# Reshaping a nanobody against a Paenibacillus sigma-70 region 2 protein

The target is an RNA polymerase sigma-70 region 2 domain-containing protein from Paenibacillus.

Target sequence: MDTDELIELVRLHGKSIYGFCYKLTGNKEDTDDLYQETFLKAVKLRPKMDASRNPKAFLISIAIRLHDRRAFGRSAVSGCV

Starting nanobody, numbered sequentially along the chain: QVQLQESGGGLVQPGGSLRLSCAASGRTSDLYAEGWFRQAPGKGREFVASINWLLGLTDYTDSVKGRFTISRDNAKNTMYLQMNNLKPEDTATYYCARRDNFVLRRDPSEYDHWGQGTQVTVSS

Here is the predicted structure of the unmutated complex.
Amino acid sequence: MDTDELIELVRLHGKSIYGFCYKLTGNKEDTDDLYQETFLKAVKLRPKMDASRNPKAFLISIAIRLHDRRAFGRSAVSGCV
Amino acid sequence: QVQLQESGGGLVQPGGSLRLSCAASGRTSDLYAEGWFRQAPGKGREFVASINWLLGLTDYTDSVKGRFTISRDNAKNTMYLQMNNLKPEDTATYYCARRDNFVLRRDPSEYDHWGQGTQVTVSS
């Protein structure tokens, strides 16, 4: 994914995705981290996101999966639980 | 390899302002985060501020919130730290750093590239 494409994706969907991440986490620090990891993952998964033809829903699904992994002990923060 | 060069440090009175610059040259990934750290004599490097320009996120240590502003000029490949209302406790060598991952982190061990430092001295 080139930088201009990522900038456009953030312009179109960034505010919505940030709000969704905040709804999942409840605080700025965890929201910022989830938001960044969501877009980092989207860059890596760009061919699948393009094939879905629904980038907003694809981003939301990434955020949910990342959040679930952190909540259920796959996160580096919660490694003991 | 990316090389980082700080500038804009100096001597200033309490309440004064300075703007630090961090010019980057060379190439690595387009996916990076940048930050400012500072080190007073006898202390470790302390996180000051960081920025992810692609996502429009910034992060600040509590003691500088409301006084310092991190920003970036992408055309010049240069990061800035605007420091207002400077206090004697802000006296330190300031380092810019870049992380080869755009997720913001405060720990200096997470940063891959470092500048040489610029001195900021705030004294009455």

Every structure and change in binding described here is a computational prediction rather than an experimental observation.

## W53Y, L57R and V103L

The first mutant changes W53 and L57 in the binder's CDR2, and V103 in CDR3. W53 lies against target T3 and I7, L57 against D32, Y35 and Q36, and V103 against Q36 and E37.

Predicted recognition of the target is far poorer than in the starting design, which remains the running best. No reliable pose emerges, and we cannot single out one change as the cause.

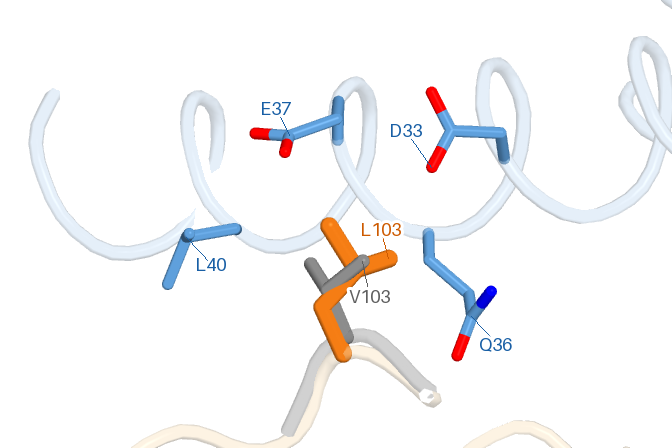
V103L near target D33, Q36, E37 and L40, with the mutant laid onto the earlier pose (old side chain gray, new orange, target residues blue). In every panel, a dashed line is a polar contact in that particular model; the description keeps to bonds found in a majority of the models.

## N101R

Binder N101, in CDR3, only grazes target L40. After N101R, the binder is expected to hold the target more loosely than the running best does.

The arginine finds no lasting partner, and its neighbor F102 loses target F39. A long, charged side chain may disturb the loop beside this hydrophobic patch.

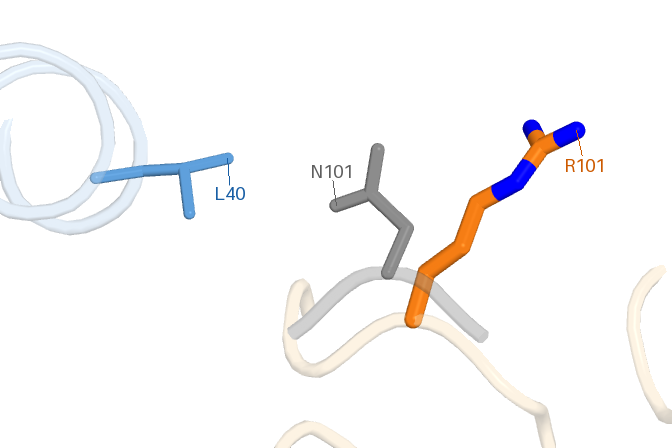
N101R beside target L40.

## R99L

Binder R99, also in CDR3, has no persistent contact with the target. The computed verdict on R99L is reduced binding.

Leucine makes no contact either, so the interface offers no explanation, and arginine stays.

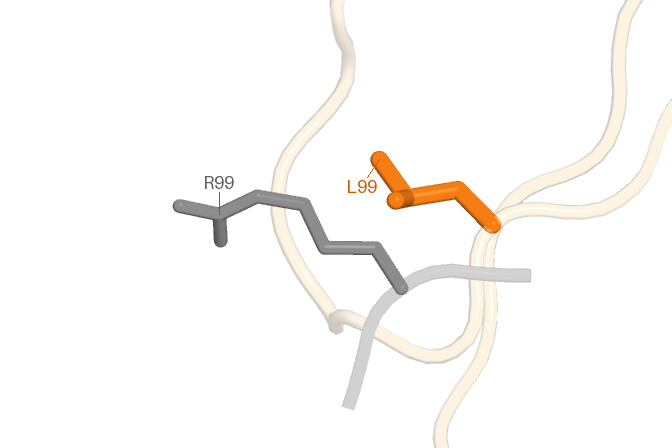
R99L, with no target residue near enough to draw.

## L104I

Binder L104, in CDR3, meets target Q36 through both packing and a backbone hydrogen bond. With L104I, predicted affinity rises, and this becomes the running best.

Isoleucine keeps the backbone bond but gives up the packing, while binder N52 gains a hydrogen bond to Q36. Perhaps the branched side chain settles the loop more favorably.

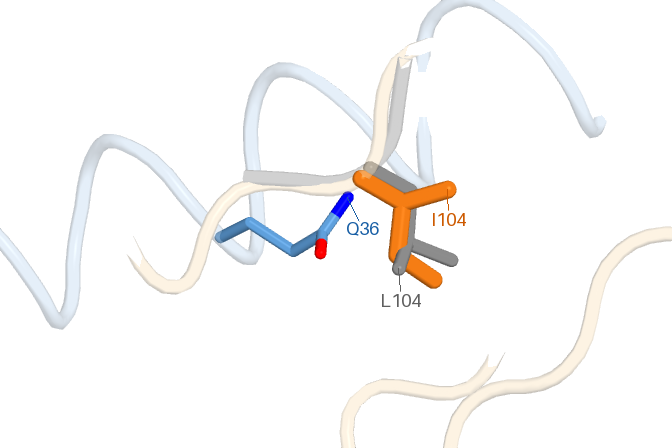
L104I beside target Q36.

## F102Y

Binder F102, in CDR3, now rests on target L6, Q36, F39 and L40. Modeling suggests that F102Y costs the binder affinity, so phenylalanine stays.

Tyrosine hydrogen-bonds to the backbone of target Q36 and L40 but loses F39. Binder L55 also loses F39, W53 loses I7, and L31 trades target V43 for M1. Accommodating the hydroxyl probably sacrifices more hydrophobic packing than the new bonds repay.

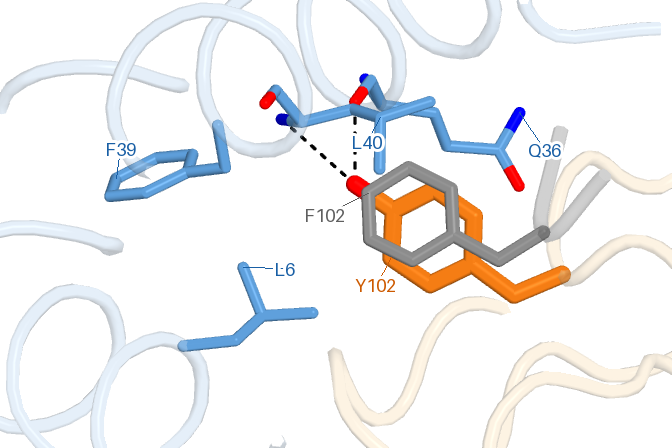
F102Y among target L6, Q36, F39 and L40.

## N52T

Binder N52, in CDR2, hydrogen-bonds to target Q36. The predicted effect of N52T is favorable, and it is carried forward.

Threonine only brushes Q36, so that bond is evidently dispensable. Binder F102 shifts from target Q36 to V43 and V103 picks up L40, although L31 loses V43 and L55 loses V10. A shorter side chain may let CDR3 sit better on the hydrophobic surface.

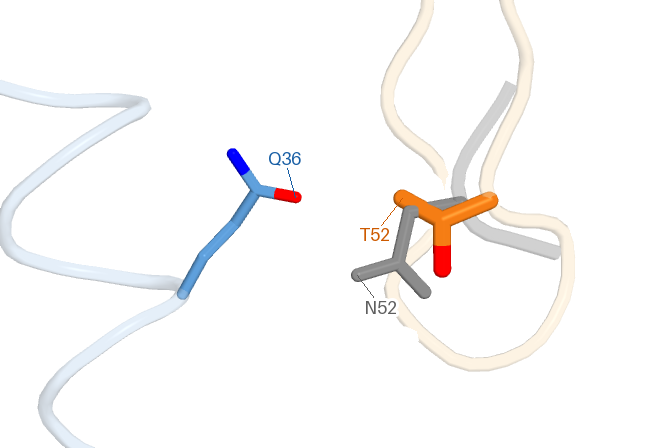
N52T beside target Q36.

## L55F

Binder L55, in CDR2, nestles against target Y35, Q36 and F39. In the L55F mutant, modeled recognition is much poorer than in the running best.

The complex can no longer be placed with confidence. The site probably fits leucine closely and cannot take a rigid aromatic ring.

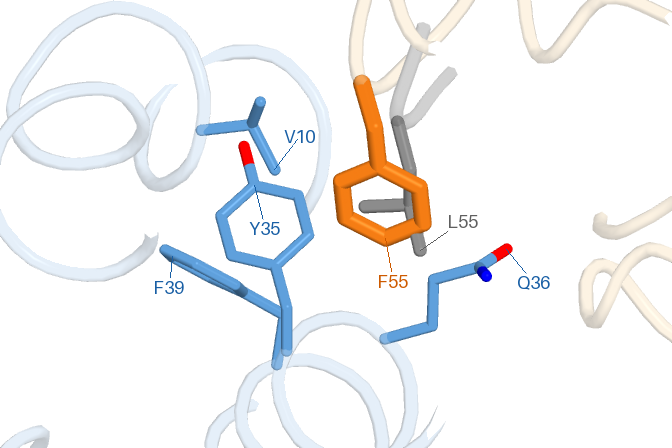
L55F with target V10, Y35, Q36 and F39.

## L57T

Binder L57 lies across target D32, Y35 and Q36. After L57T, the binder is predicted to hold on far more loosely than the running best.

It adopts another pose, with threonine making no stable contact. The shorter, more polar side chain presumably cannot replace leucine's packing against Y35.

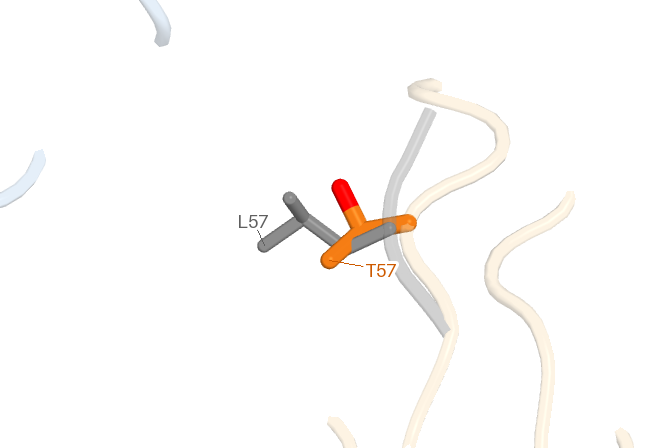
L57T, with the old binder laid onto the new pose and no target residue near enough to draw.

## L57K

The same binder leucine, against target D32, Y35 and Q36, now becomes lysine. The computed verdict is sharply reduced binding, and L57 stays.

Again the pose changes, and lysine forms no salt bridge with D32 or any other lasting contact. Together with threonine, and the arginine in the first mutant, this suggests that the position needs hydrophobic bulk.

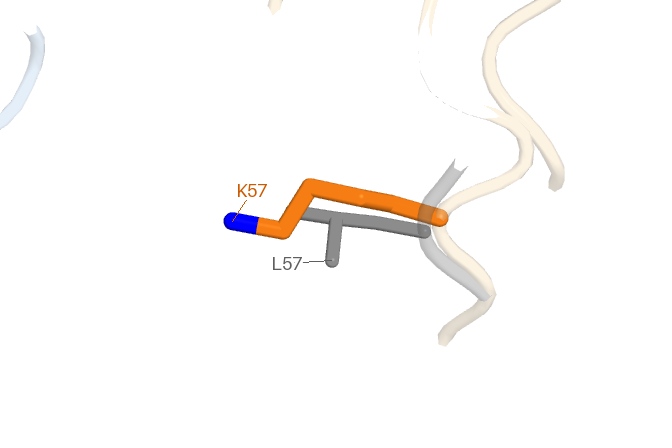
L57K, with the old binder laid onto the new pose and no target residue within drawing range.

## A33S, L54I and R99L

Binder L54, in CDR2, touches target T3, L6 and I7, while A33 in CDR1 and R99 have no regular contacts. Predicted affinity rises for this mutant, and all three changes enter the running best.

I54 keeps only L6, and S33 and L99 remain off the interface. Binder T58 gains a backbone hydrogen bond to target K28, while L57 loses Q36. No single change can take the credit. R99L was unfavorable alone in an earlier background, so either its effect depends on context or the others outweigh it.

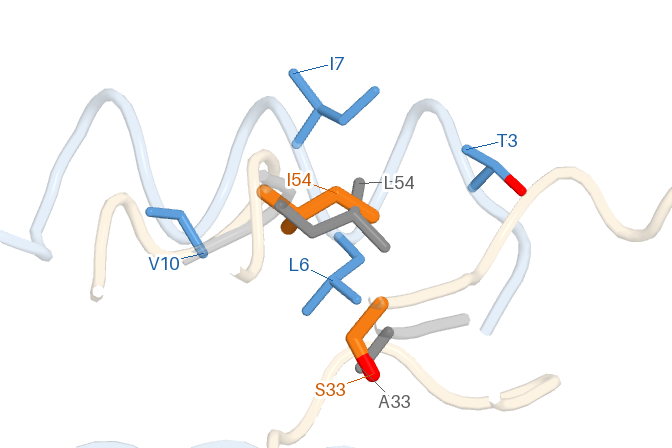
L54I and A33S, with target T3, L6, I7 and V10.

## T52S

By now, binder T52 has no consistent contact with the target. Modeling suggests that T52S gains affinity, and it is kept.

Serine makes no contact itself, but binder I54 reaches target I7 and L55 forms a backbone hydrogen bond to Y35. As with N52T, trimming this side chain seems to help neighboring residues settle onto the target.

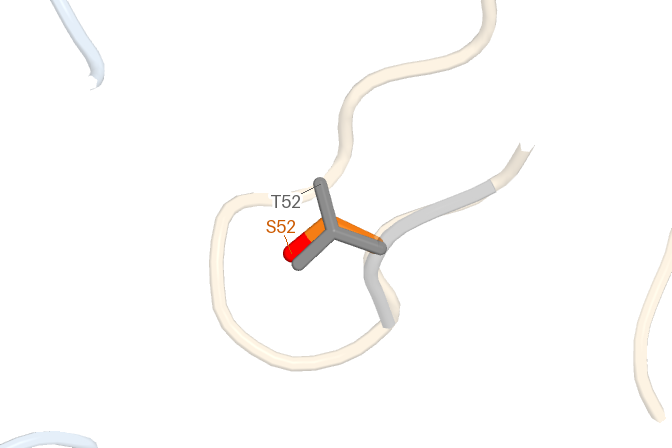
T52S, with no target residue close enough to show.

## Y32L, I54L and I104L

This mutant restores the binder's original leucines at 54 and 104 and replaces Y32 in CDR1. I54 touches target L6 and I7, I104 bonds to Q36 through its backbone, and Y32 has no steady partner. The predicted effect is unfavorable, so none is kept.

L104 retains the bond and L32 stays clear of the target. Binder L54 and L55 reach target V10, and L31 reaches L6. However, W53 loses I7, L57 loses Y18, and L55 loses its bond to Y35. The decline agrees with the earlier preference for I104, though this mutant does not isolate it.

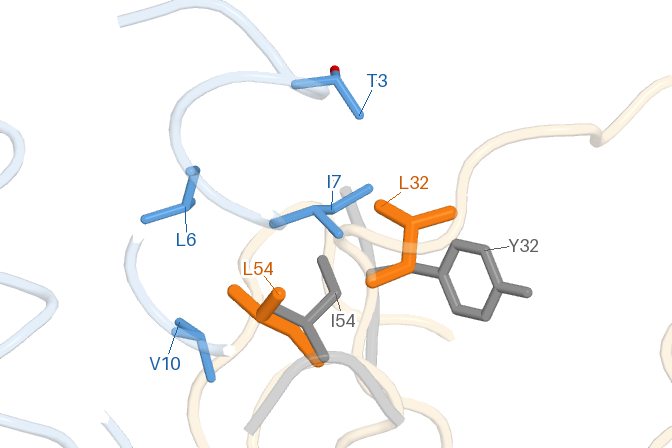
I54L and Y32L, with target T3, L6, I7 and V10.

## D30I, I54S and I104V

Binder D30, in CDR1, leans on target T3, I54 covers L6 and I7, and I104 makes its backbone bond to Q36. With all three replaced, predicted recognition is far poorer than in the running best.

There is no dependable pose to inspect. Putting serine against a hydrophobic patch is a plausible cause, but either other change could contribute.

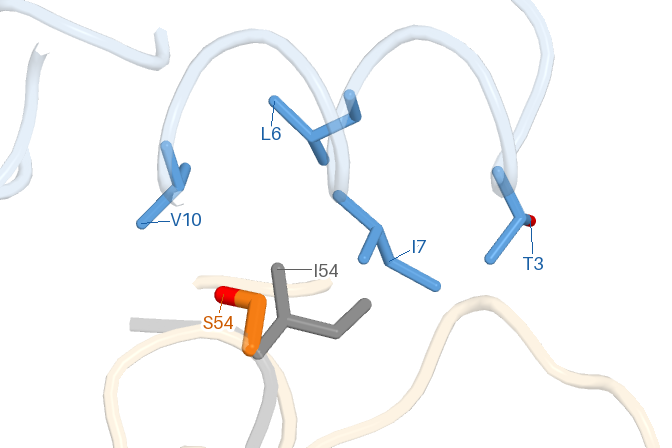
I54S near target T3, L6, I7 and V10, with the mutant laid onto the earlier pose.

## P108S

Binder P108, in CDR3, makes no sustained contact. After P108S, the binder is expected to hold the target about as tightly as the running best, which stays unchanged.

Serine is equally uninvolved, suggesting that the loop does not depend on proline's rigidity here.

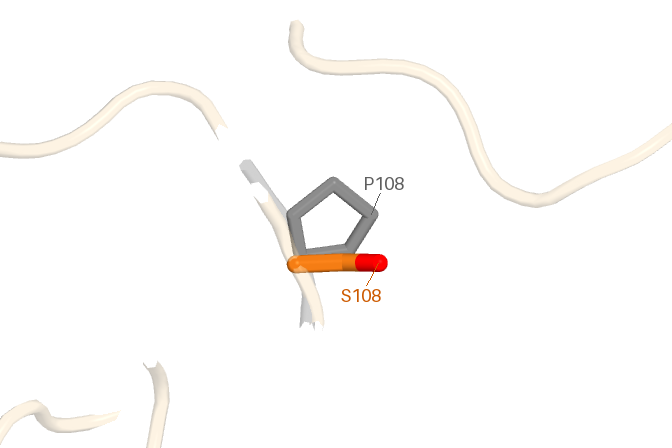
P108S, with no target residue near enough to draw.

## L55T

Binder L55 sits against target Y35, Q36 and F39, with a backbone hydrogen bond to Y35. The computed verdict on L55T is greatly reduced binding.

Threonine retains only the packing on Y35. Binder L57 regains target Q36, but W53 loses I7 and F102 loses V43. Since phenylalanine also fares badly, leucine's size and shape seem to matter along with its hydrophobicity.

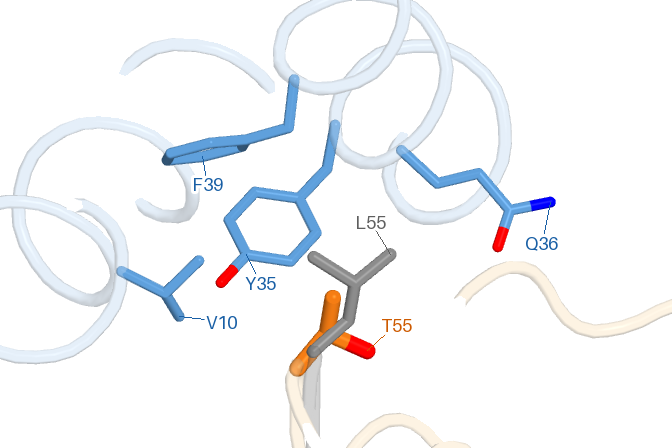
L55T with target V10, Y35, Q36 and F39.

## N101T

Binder N101 still just skims target L40. For N101T, predicted affinity stays level, and the running best keeps asparagine.

Threonine makes the same glancing contact. This position seems to tolerate a small, neutral side chain better than it does arginine.

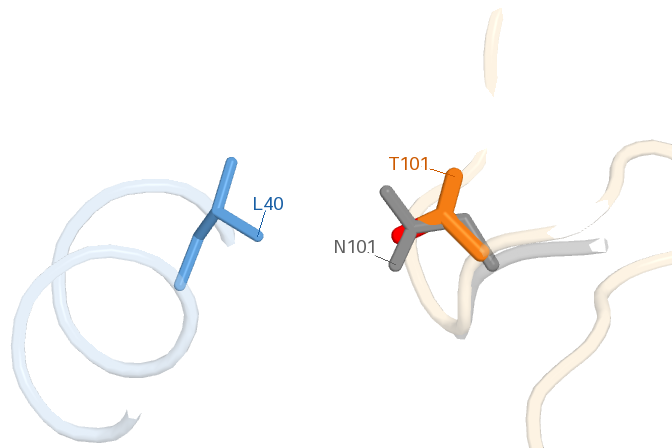
N101T beside target L40.

## I54P, T58S and F102L

Binder I54 covers target L6 and I7, T58 in CDR2 bonds to K28 through its backbone, and F102 spans L6, F39, L40 and V43. Modeling suggests a large loss of affinity for this mutant, which is set aside.

P54 keeps both partners, but S58 scarcely reaches K28 and L102 retains only L40. Losing the aromatic ring is a likely contributor, although the changes cannot be separated.

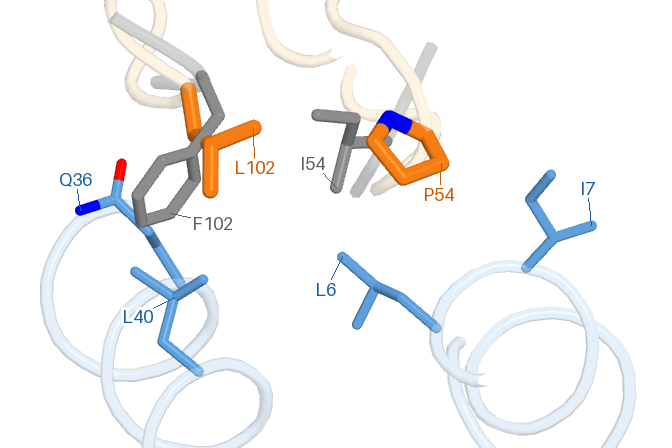
F102L and I54P near target L6, I7, Q36 and L40, with the old binder laid onto the new pose.

## The resulting design

The best design overall carries A33S, N52S (by way of threonine), L54I, R99L and L104I. It has a confidently modeled interface and is predicted to bind far better than the starting nanobody.

Its sequence: QVQLQESGGGLVQPGGSLRLSCAASGRTSDLYSEGWFRQAPGKGREFVASISWILGLTDYTDSVKGRFTISRDNAKNTMYLQMNNLKPEDTATYYCARLDNFVIRRDPSEYDHWGQGTQVTVSS

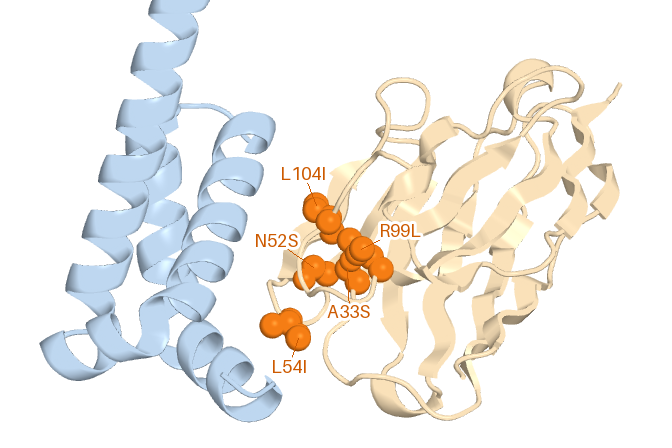
The whole final complex, target pale blue and binder pale orange, with side chains that differ from the start as orange spheres.

## What this target wants

The predictions favor hydrophobic side chains closely fitted to the target's helices. Binder leucines belong at 55, against target Y35, Q36 and F39, and at 57, against Y18, D32 and Y35. Phenylalanine is preferred at binder 102, spanning target L6, F39, L40 and V43. Binder W53 and I54 cover the target's L6 and I7 patch, and V103 meets Q36 and L40, though none of these three was varied alone.

Backbone hydrogen bonds join binder L55, T58 and I104 to target Y35, K28 and Q36, respectively. Binder R105 and framework K65 form salt bridges with target E37 and E29, and D30 and L31 rest on T3, but their individual contributions are untested.

The modeled gains favor a small serine at binder 52 and isoleucine at 104, both apparently acting indirectly. They argue against a bulkier or smaller, polar residue at 55, a polar or charged one at 57, arginine at 101, and a hydroxyl on the ring at 102.